The nanobody studied here covers a patch of a bacterial ferredoxin made of exposed loops and the edges of neighboring helices and strands. Hydrophobic side chains lie there among small residues that leave the backbone accessible. All structures and binding effects described below are computed, and none has been measured.

Target sequence: MTRDIAGLTVEIDRTLCIGSGSCVGLAGEIFEIDEQNLVRFQEDPPDIDPERLKEACAVCPVDALRVYDDDEQVVP

Starting nanobody: QVQLQESGGGLVQAGGSLRLSCAASGTTVSDDLNGWYRQAPGKERELVAGILSDGIIRYADSVKGRFTISRDNAKNTVYLQMNSLKPEDTAVYYCAVVRLINPRTGRYEAYWGQGTQVTVSS

Predicted complex (target, then binder):
Amino acid sequence: MTRDIAGLTVEIDRTLCIGSGSCVGLAGEIFEIDEQNLVRFQEDPPDIDPERLKEACAVCPVDALRVYDDDEQVVP
Amino acid sequence: QVQLQESGGGLVQAGGSLRLSCAASGTTVSDDLNGWYRQAPGKERELVAGILSDGIIRYADSVKGRFTISRDNAKNTVYLQMNSLKPEDTAVYYCAVVRLINPRTGRYEAYWGQGTQVTVSS
Repeated sequence: MTRDIAGLTVEIDRTLCIGSGSCVGLAGEIFEIDEQNLVRFQEDPPDIDPERLKEACAVCPVDALRVYDDDEQVVP
Repeated sequence: QVQLQESGGGLVQAGGSLRLSCAASGTTVSDDLNGWYRQAPGKERELVAGILSDGIIRYADSVKGRFTISRDNAKNTVYLQMNSLKPEDTAVYYCAVVRLINPRTGRYEAYWGQGTQVTVSS
């Protein structure tokens, strides 16, 4: 799953997700846990502070979230 | 500190069975999220089986019906029973313990075993 948010490209790897919800705690307007206990994007995620977005992705304990800035991976 | 000792990997013929074990110290596995991950050559790591919040169990579609994750709380050990093995199951298998480190923020930290090789010959 991939979305462009706040000038960054965010990728969710649902095959890695264990459903901890750490990213939702930091960016609940961007991410939610679905009925399968897997992370997905909210329907219309706002452009938030890109540093908070990167931090929210970086806290995933199993590195299920990747962030790209102009095709350069910046998270992890 | 958290230490994970994996065992039970090896070489097996297609259709065979293996049981992987992950003995934990420094944490209580029943308080954690638990997972078995695998990484095949040239592929990215994937969750094979997990014990999630409230004991909800999840399997990758490719292993559903063949693999069973469980734990023995008295031994502080997580298991992966692998039946009807296929050559596609060949990978390094990793035990993961995902521990809640800050209940106020919902922050988790993952601890990983060293990995155990499973090789399924055709």

Residues are numbered sequentially along each chain, without an antibody numbering scheme. At the start, the binder's CDR loops gather around the target's Ile18, Ser20 and Pro61, while its framework covers the target's Leu16 and Val62. Every change is made in the binder, and each variant is compared with the baseline, the best design up to that point.

What does E109D do in CDR3, where Glu109 only grazes the target's Pro61? Computed binding goes down, and the variant has no reliable pose. Aspartate keeps the charge on a shorter side chain, and so faint an original contact does not explain the loss.

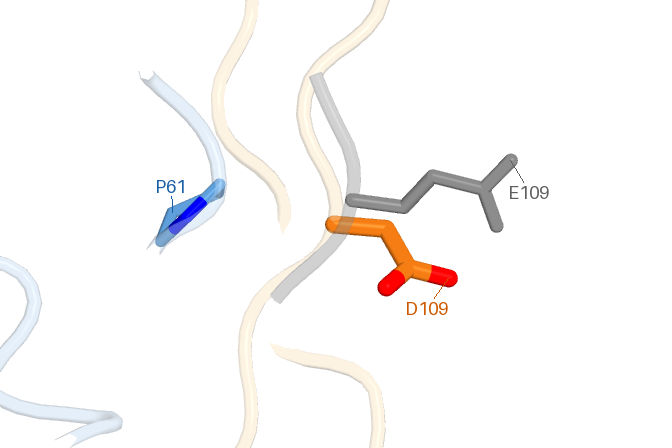
E109D beside the target's Pro61, with the old side chain in gray, the new one in orange and target residues in blue. Throughout, dashed lines are the polar contacts of just the one model drawn; the text counts only contacts that most of the models share.

How does the design respond to T28I, D32N, L52T and Y108H together? Thr28 and Asp32 have no lasting contact, Leu52 rests on the target's Ile18, and Tyr108 lies against its Ser20 and Pro61. The set is expected to hurt, and no clear binding mode emerges. Smaller residues at 52 and 108 may weaken the packing, but the four effects cannot be separated.

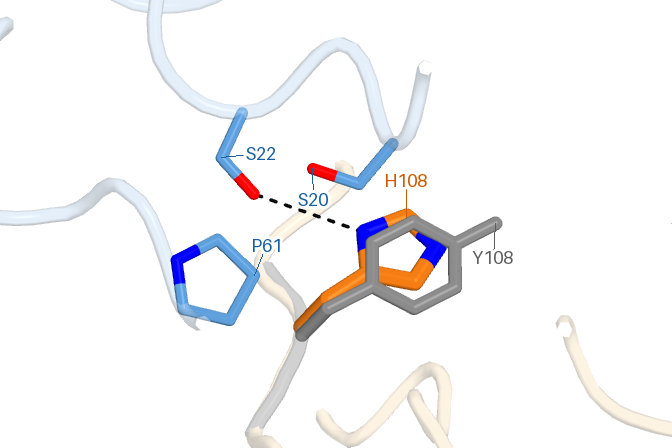
Y108H with the target's Ser20, Ser22 and Pro61.

Leu33 in CDR1 leans on the target's Ile18 and Ser20, so what follows from L33D? The predicted effect is negative, with the binder's placement left uncertain. A carboxylate next to isoleucine would probably give up water without gaining a charged partner.

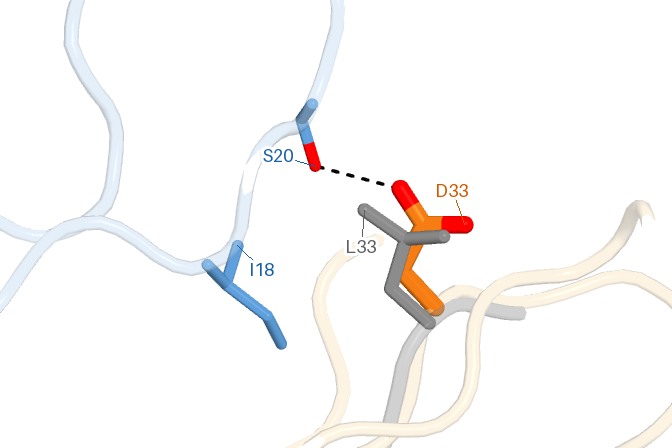
L33D with the target's Ile18 and Ser20.

What happens when L52F, S53W, G106Y and Y108F are combined? Leu52 touches the target's Ile18, Ser53 has no regular partner, the backbone of Gly106 hydrogen-bonds to the target's Ser22, and Tyr108 meets its Ser20 and Pro61. Computed binding goes up sharply, and all four changes enter the baseline.

Phe52 now spans the target's Ile18, Gly19, Asn37 and Leu38, and Trp53 hydrogen-bonds to the backbone of its Gly19 and Ser20. Tyr106 trades the Ser22 bond for packing on the target's helical Gly25 and Leu26, while Phe108 covers its Ser20, Ser22 and Pro61. The binder's Ile56 also reaches the target's Asn37. Broad rings plausibly suit a surface whose small residues let them approach closely, though the credit belongs to the group.

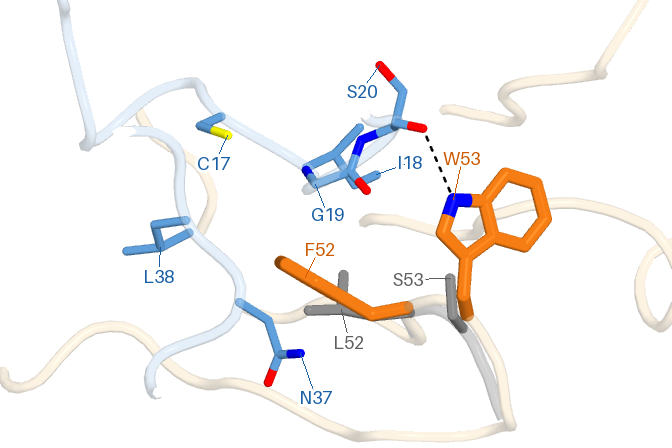
L52F and S53W with the target's Ile18, Gly19, Ser20, Asn37 and Leu38.

What about A110S, at a CDR3 alanine that sits against the target's Pro61? It is expected to enhance affinity and is carried forward. Ser110 keeps the packing and adds a hydrogen bond to the proline's backbone, and the binder's Tyr37 regains contact with the target's Val62. The hydroxyl seems to supply a donor while taking up little extra room.

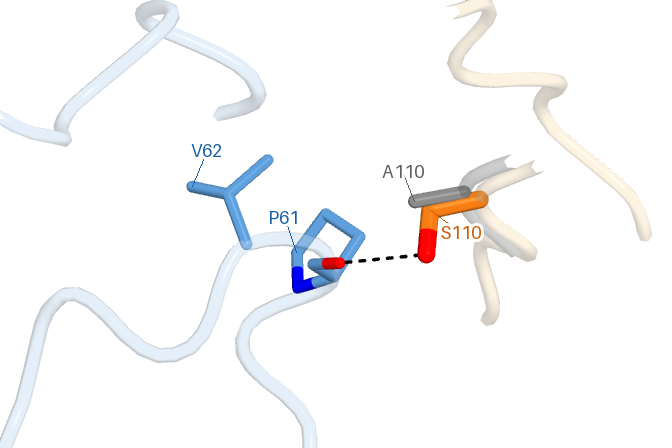
A110S with the target's Pro61 and Val62.

How does L33E fare in place of the leucine that contacts the target's Ile18 and Ser20? Computed binding goes down steeply, and the complex cannot be modelled with confidence. Glutamate is longer than aspartate, but it likely poses the same problem of charge against a hydrophobic side chain.

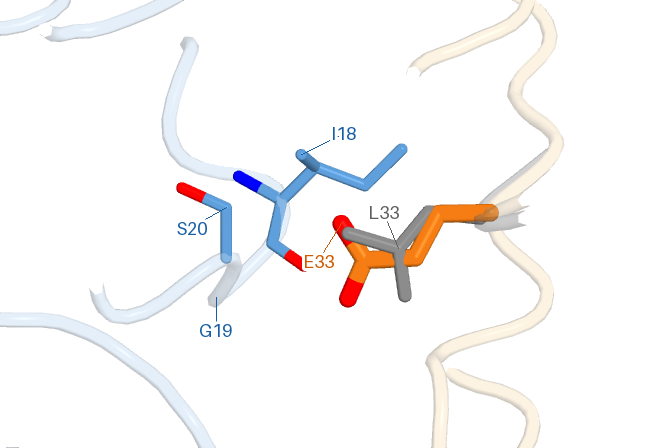
L33E with the target's Ile18, Gly19 and Ser20.

And what does L33D do on the present baseline, where Leu33 still rests on the target's Ile18 and Ser20? It is expected to hurt badly, again leaving no dependable pose. The contacts gained elsewhere apparently cannot make up for an acid here.

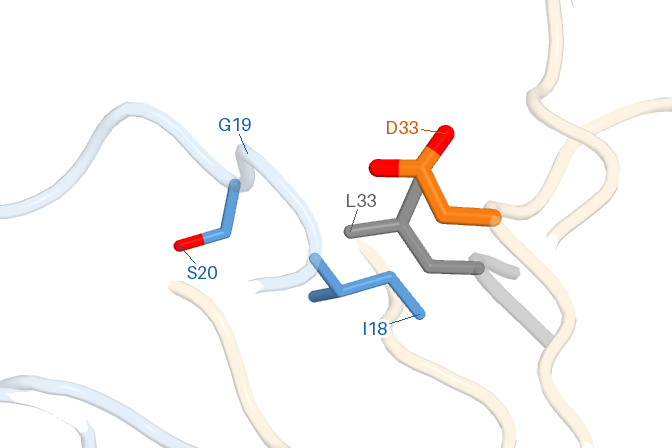
L33D beside the target's Ile18, Gly19 and Ser20.

What comes of pairing F52W with R58E in CDR2? Phe52 lies across the target's Ile18, Gly19, Asn37 and Leu38, while Arg58 now packs against its Gln36 and hydrogen-bonds to that residue's backbone. The predicted effect is strongly negative, and the pose becomes uncertain. Tryptophan may be too bulky, and glutamate cannot donate arginine's hydrogen bond and brings negative charge toward an acidic protein. Either could be responsible.

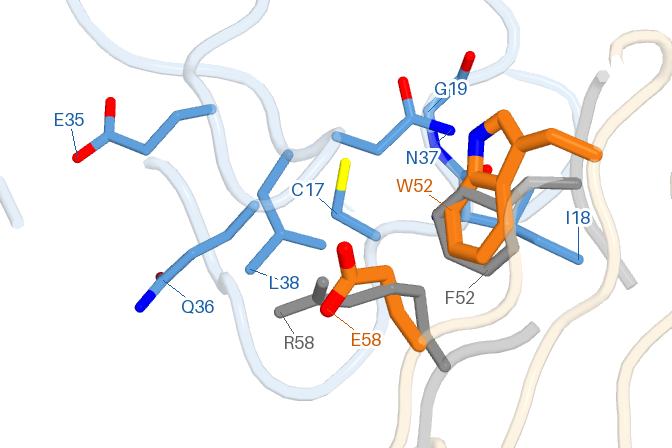
F52W and R58E with the target's Ile18, Gly19 and Glu35 through Leu38.

Ile56 in CDR2 packs against the target's Asn37; what is the effect of I56N? It is expected to reduce affinity greatly. Asn56 hardly reaches Asn37, and the binder's Phe52 and Trp53 both lose their contacts with the target's Gly19. The binder's Tyr37 also leaves the target's Val62, although Arg58 picks up the target's Leu38. Isoleucine may therefore brace the neighboring rings as well as make its own contact.

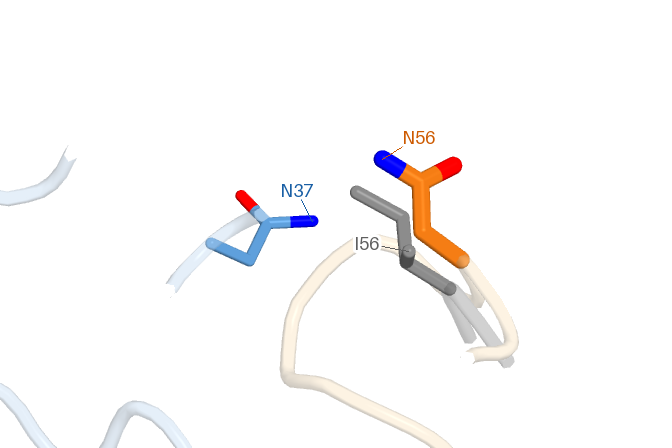
I56N with the target's Asn37.

Where does V29F lead, given that Val29 in CDR1 has no consistent contact with the target? Computed binding goes up, and Phe29 joins the baseline. It makes no lasting contact either, and the binder's Val98 loses touch with the target's Ile18. The contacts do not account for the gain, which might come from the shape of the loop.

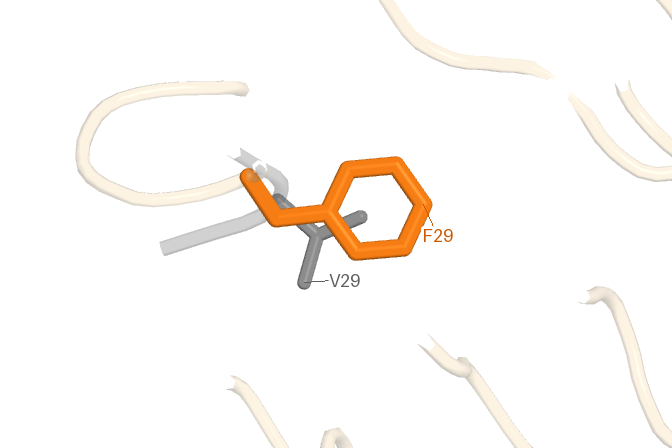
V29F, with no target residue near enough to be drawn.

What if F52K and R58K replace the ring over the target's Ile18, Gly19, Asn37 and Leu38 and the arginine bonded to its Gln36? The pair is expected to hurt severely, and no trustworthy pose is found. Lysine lacks both phenylalanine's flat face and arginine's broad set of donors, so positive charge alone seems insufficient. The two changes are not tested apart.

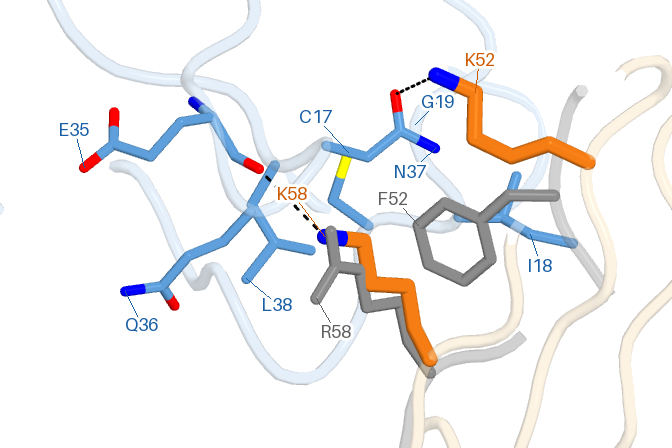
F52K and R58K with the target's Ile18, Gly19 and Glu35 through Leu38.

How does F108Y, which restores the starting residue, compare with a phenylalanine lying on the target's Ser20, Ser22 and Pro61? Computed binding goes down by a wide margin. Yet Tyr108 keeps all three contacts and adds a hydrogen bond to the Ser20 backbone, so the contacts leave the result unexplained. Accommodating the hydroxyl may cost more than the bond returns.

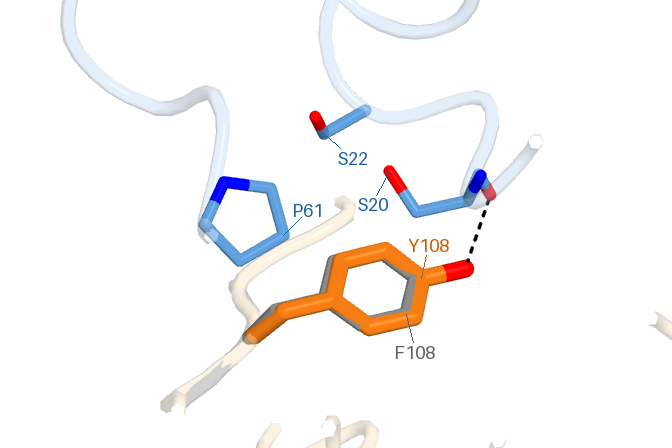
F108Y with the target's Ser20, Ser22 and Pro61.

What do W53S and R58L do together? Trp53 packs on the target's Ser20 and bonds to the backbone of its Gly19 and Ser20, while Arg58 holds its Gln36. A large reduction in affinity is expected, and the binder has no well-defined position. Serine is probably too short to replace the indole, and leucine's side chain cannot hydrogen-bond, so two anchors may go at once.

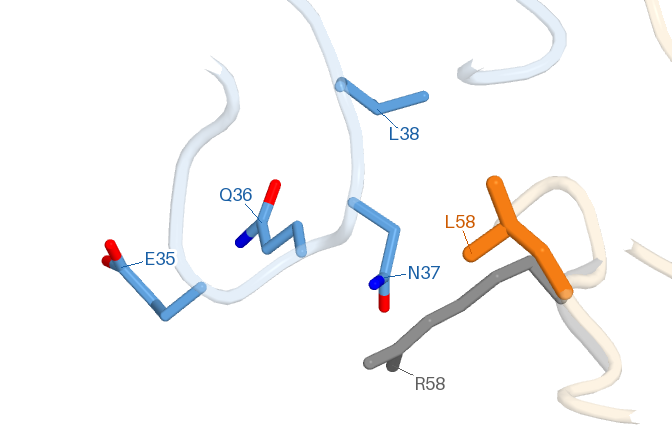
R58L, overlaid on the baseline's pose, with the target's Glu35 through Leu38.

Asn34 only brushes the target's Ile18, and Ser110 packs and hydrogen-bonds at its Pro61; how do N34F and S110W perform? Their predicted effect is heavily negative, with no credible pose. Large rings may not fit this close to the center of the interface, though the pair does not show which is at fault.

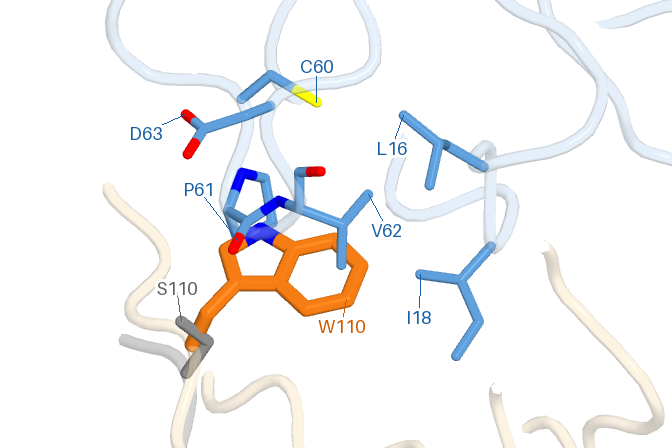
S110W, overlaid on the baseline's pose, with target residues including Leu16, Ile18, Pro61 and Val62.

What does W53T do on its own, replacing the tryptophan bonded to the backbone of the target's Gly19 and Ser20? Computed binding goes down dramatically, and the pose is no longer reliable. This single change shows that Trp53 matters in its own right. Threonine, like serine, presumably offers a donor without the reach or surface of the indole.

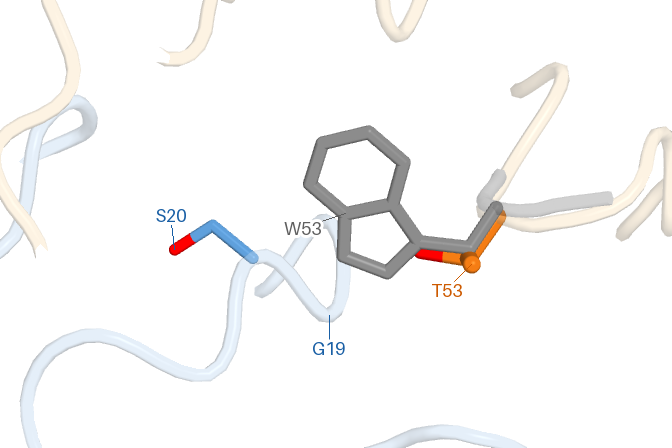
W53T with the target's Gly19 and Ser20.

How do N34I, I56L, Y106W and S110D play out as a set? Asn34 skims the target's Ile18, Ile56 meets its Asn37, Tyr106 covers its Gly25 and Leu26, and Ser110 bonds to its Pro61. The combination is expected to hurt substantially.

Ile34 and Leu56 keep the old contacts, and Trp106 extends onto the target's Gly21 and Ser22. However, Asp110 has no stable contact, and the binder's Arg45 loses a hydrogen bond to the backbone of the target's Val62. Aspartate is a reasonable suspect because it cannot donate to a backbone carbonyl, but its effect is not isolated.

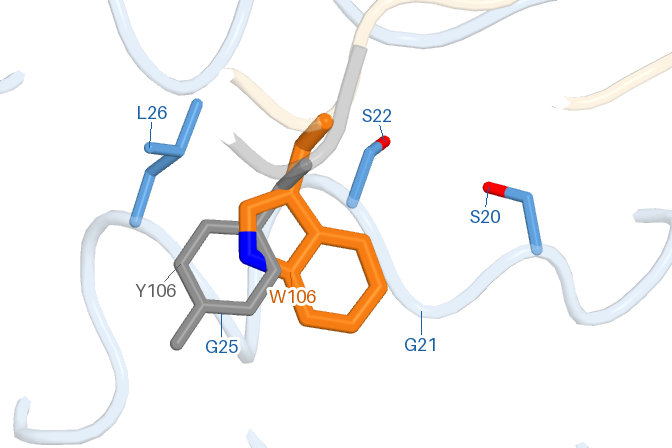
Y106W with the target's Ser20, Gly21, Ser22, Gly25 and Leu26.

What results from T28I with N34T, where Thr28 has no regular partner and Asn34 lightly touches the target's Ile18? The pair is expected to help, and both changes are kept. Ile28 remains without a lasting contact and Thr34 still only grazes Ile18, but the binder's Val98 packs on that target residue again. A subtle adjustment of CDR1 may be involved, with neither change individually credited.

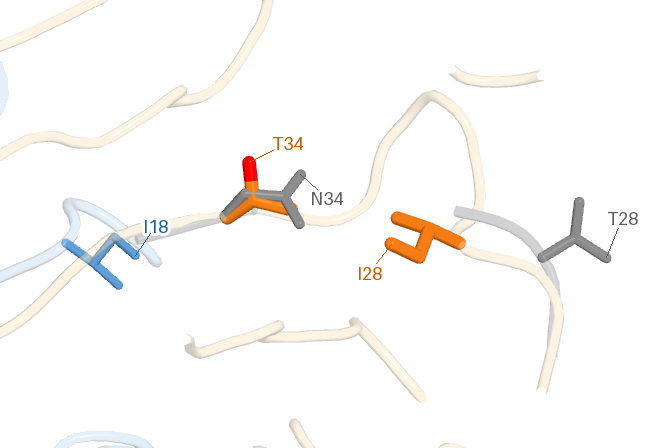
N34T and T28I with the target's Ile18.

This variant is the best overall, with a confidently modelled interface and far stronger predicted binding than the start. It carries T28I, V29F, N34T, L52F, S53W, G106Y, Y108F and A110S.

Final nanobody: QVQLQESGGGLVQAGGSLRLSCAASGTIFSDDLTGWYRQAPGKERELVAGIFWDGIIRYADSVKGRFTISRDNAKNTVYLQMNSLKPEDTAVYYCAVVRLINPRTYRFESYWGQGTQVTVSS

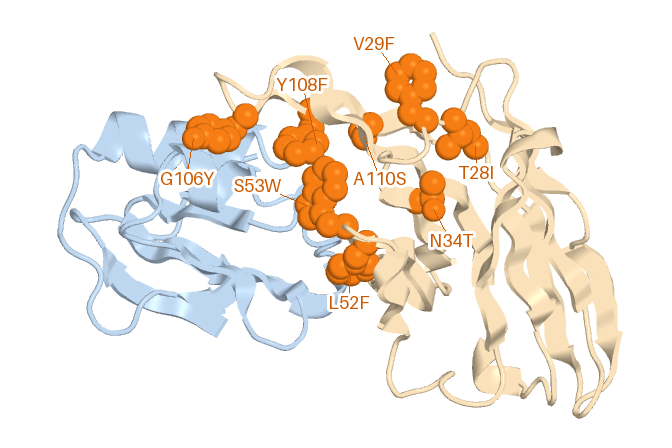
The final complex, with the target in pale blue, the binder in pale orange and side chains that differ from the start as orange spheres.

The predictions favor a binder that surrounds the target's Ile18 and Pro61 with nonpolar surface and hydrogen-bonds to the exposed backbone nearby. On the binder, single changes support leucine at 33, tryptophan at 53, isoleucine at 56, phenylalanine at 108 and a small donor, serine, at 110. Phe52, Arg58 and Tyr106 extend the interface toward the target's Leu38, Gln36 and Leu26, respectively, although they are only ever changed in combination. The framework, unchanged throughout, covers the target's Leu16 and Val62 and forms a salt bridge from Glu44 to the target's Arg66. The binder's Phe29 and its Ile28 and Thr34 pair are favored for less obvious reasons.

The predictions argue against acids at binder position 33, small polar residues at 53, asparagine at 56, a ring hydroxyl at 108 and aspartate at 109. More tentatively, they disfavor bulky rings at 34 and 110, an acid at 110, and replacing Phe52 and Arg58 together. Close fit appears to matter more on this surface than simply adding contacts.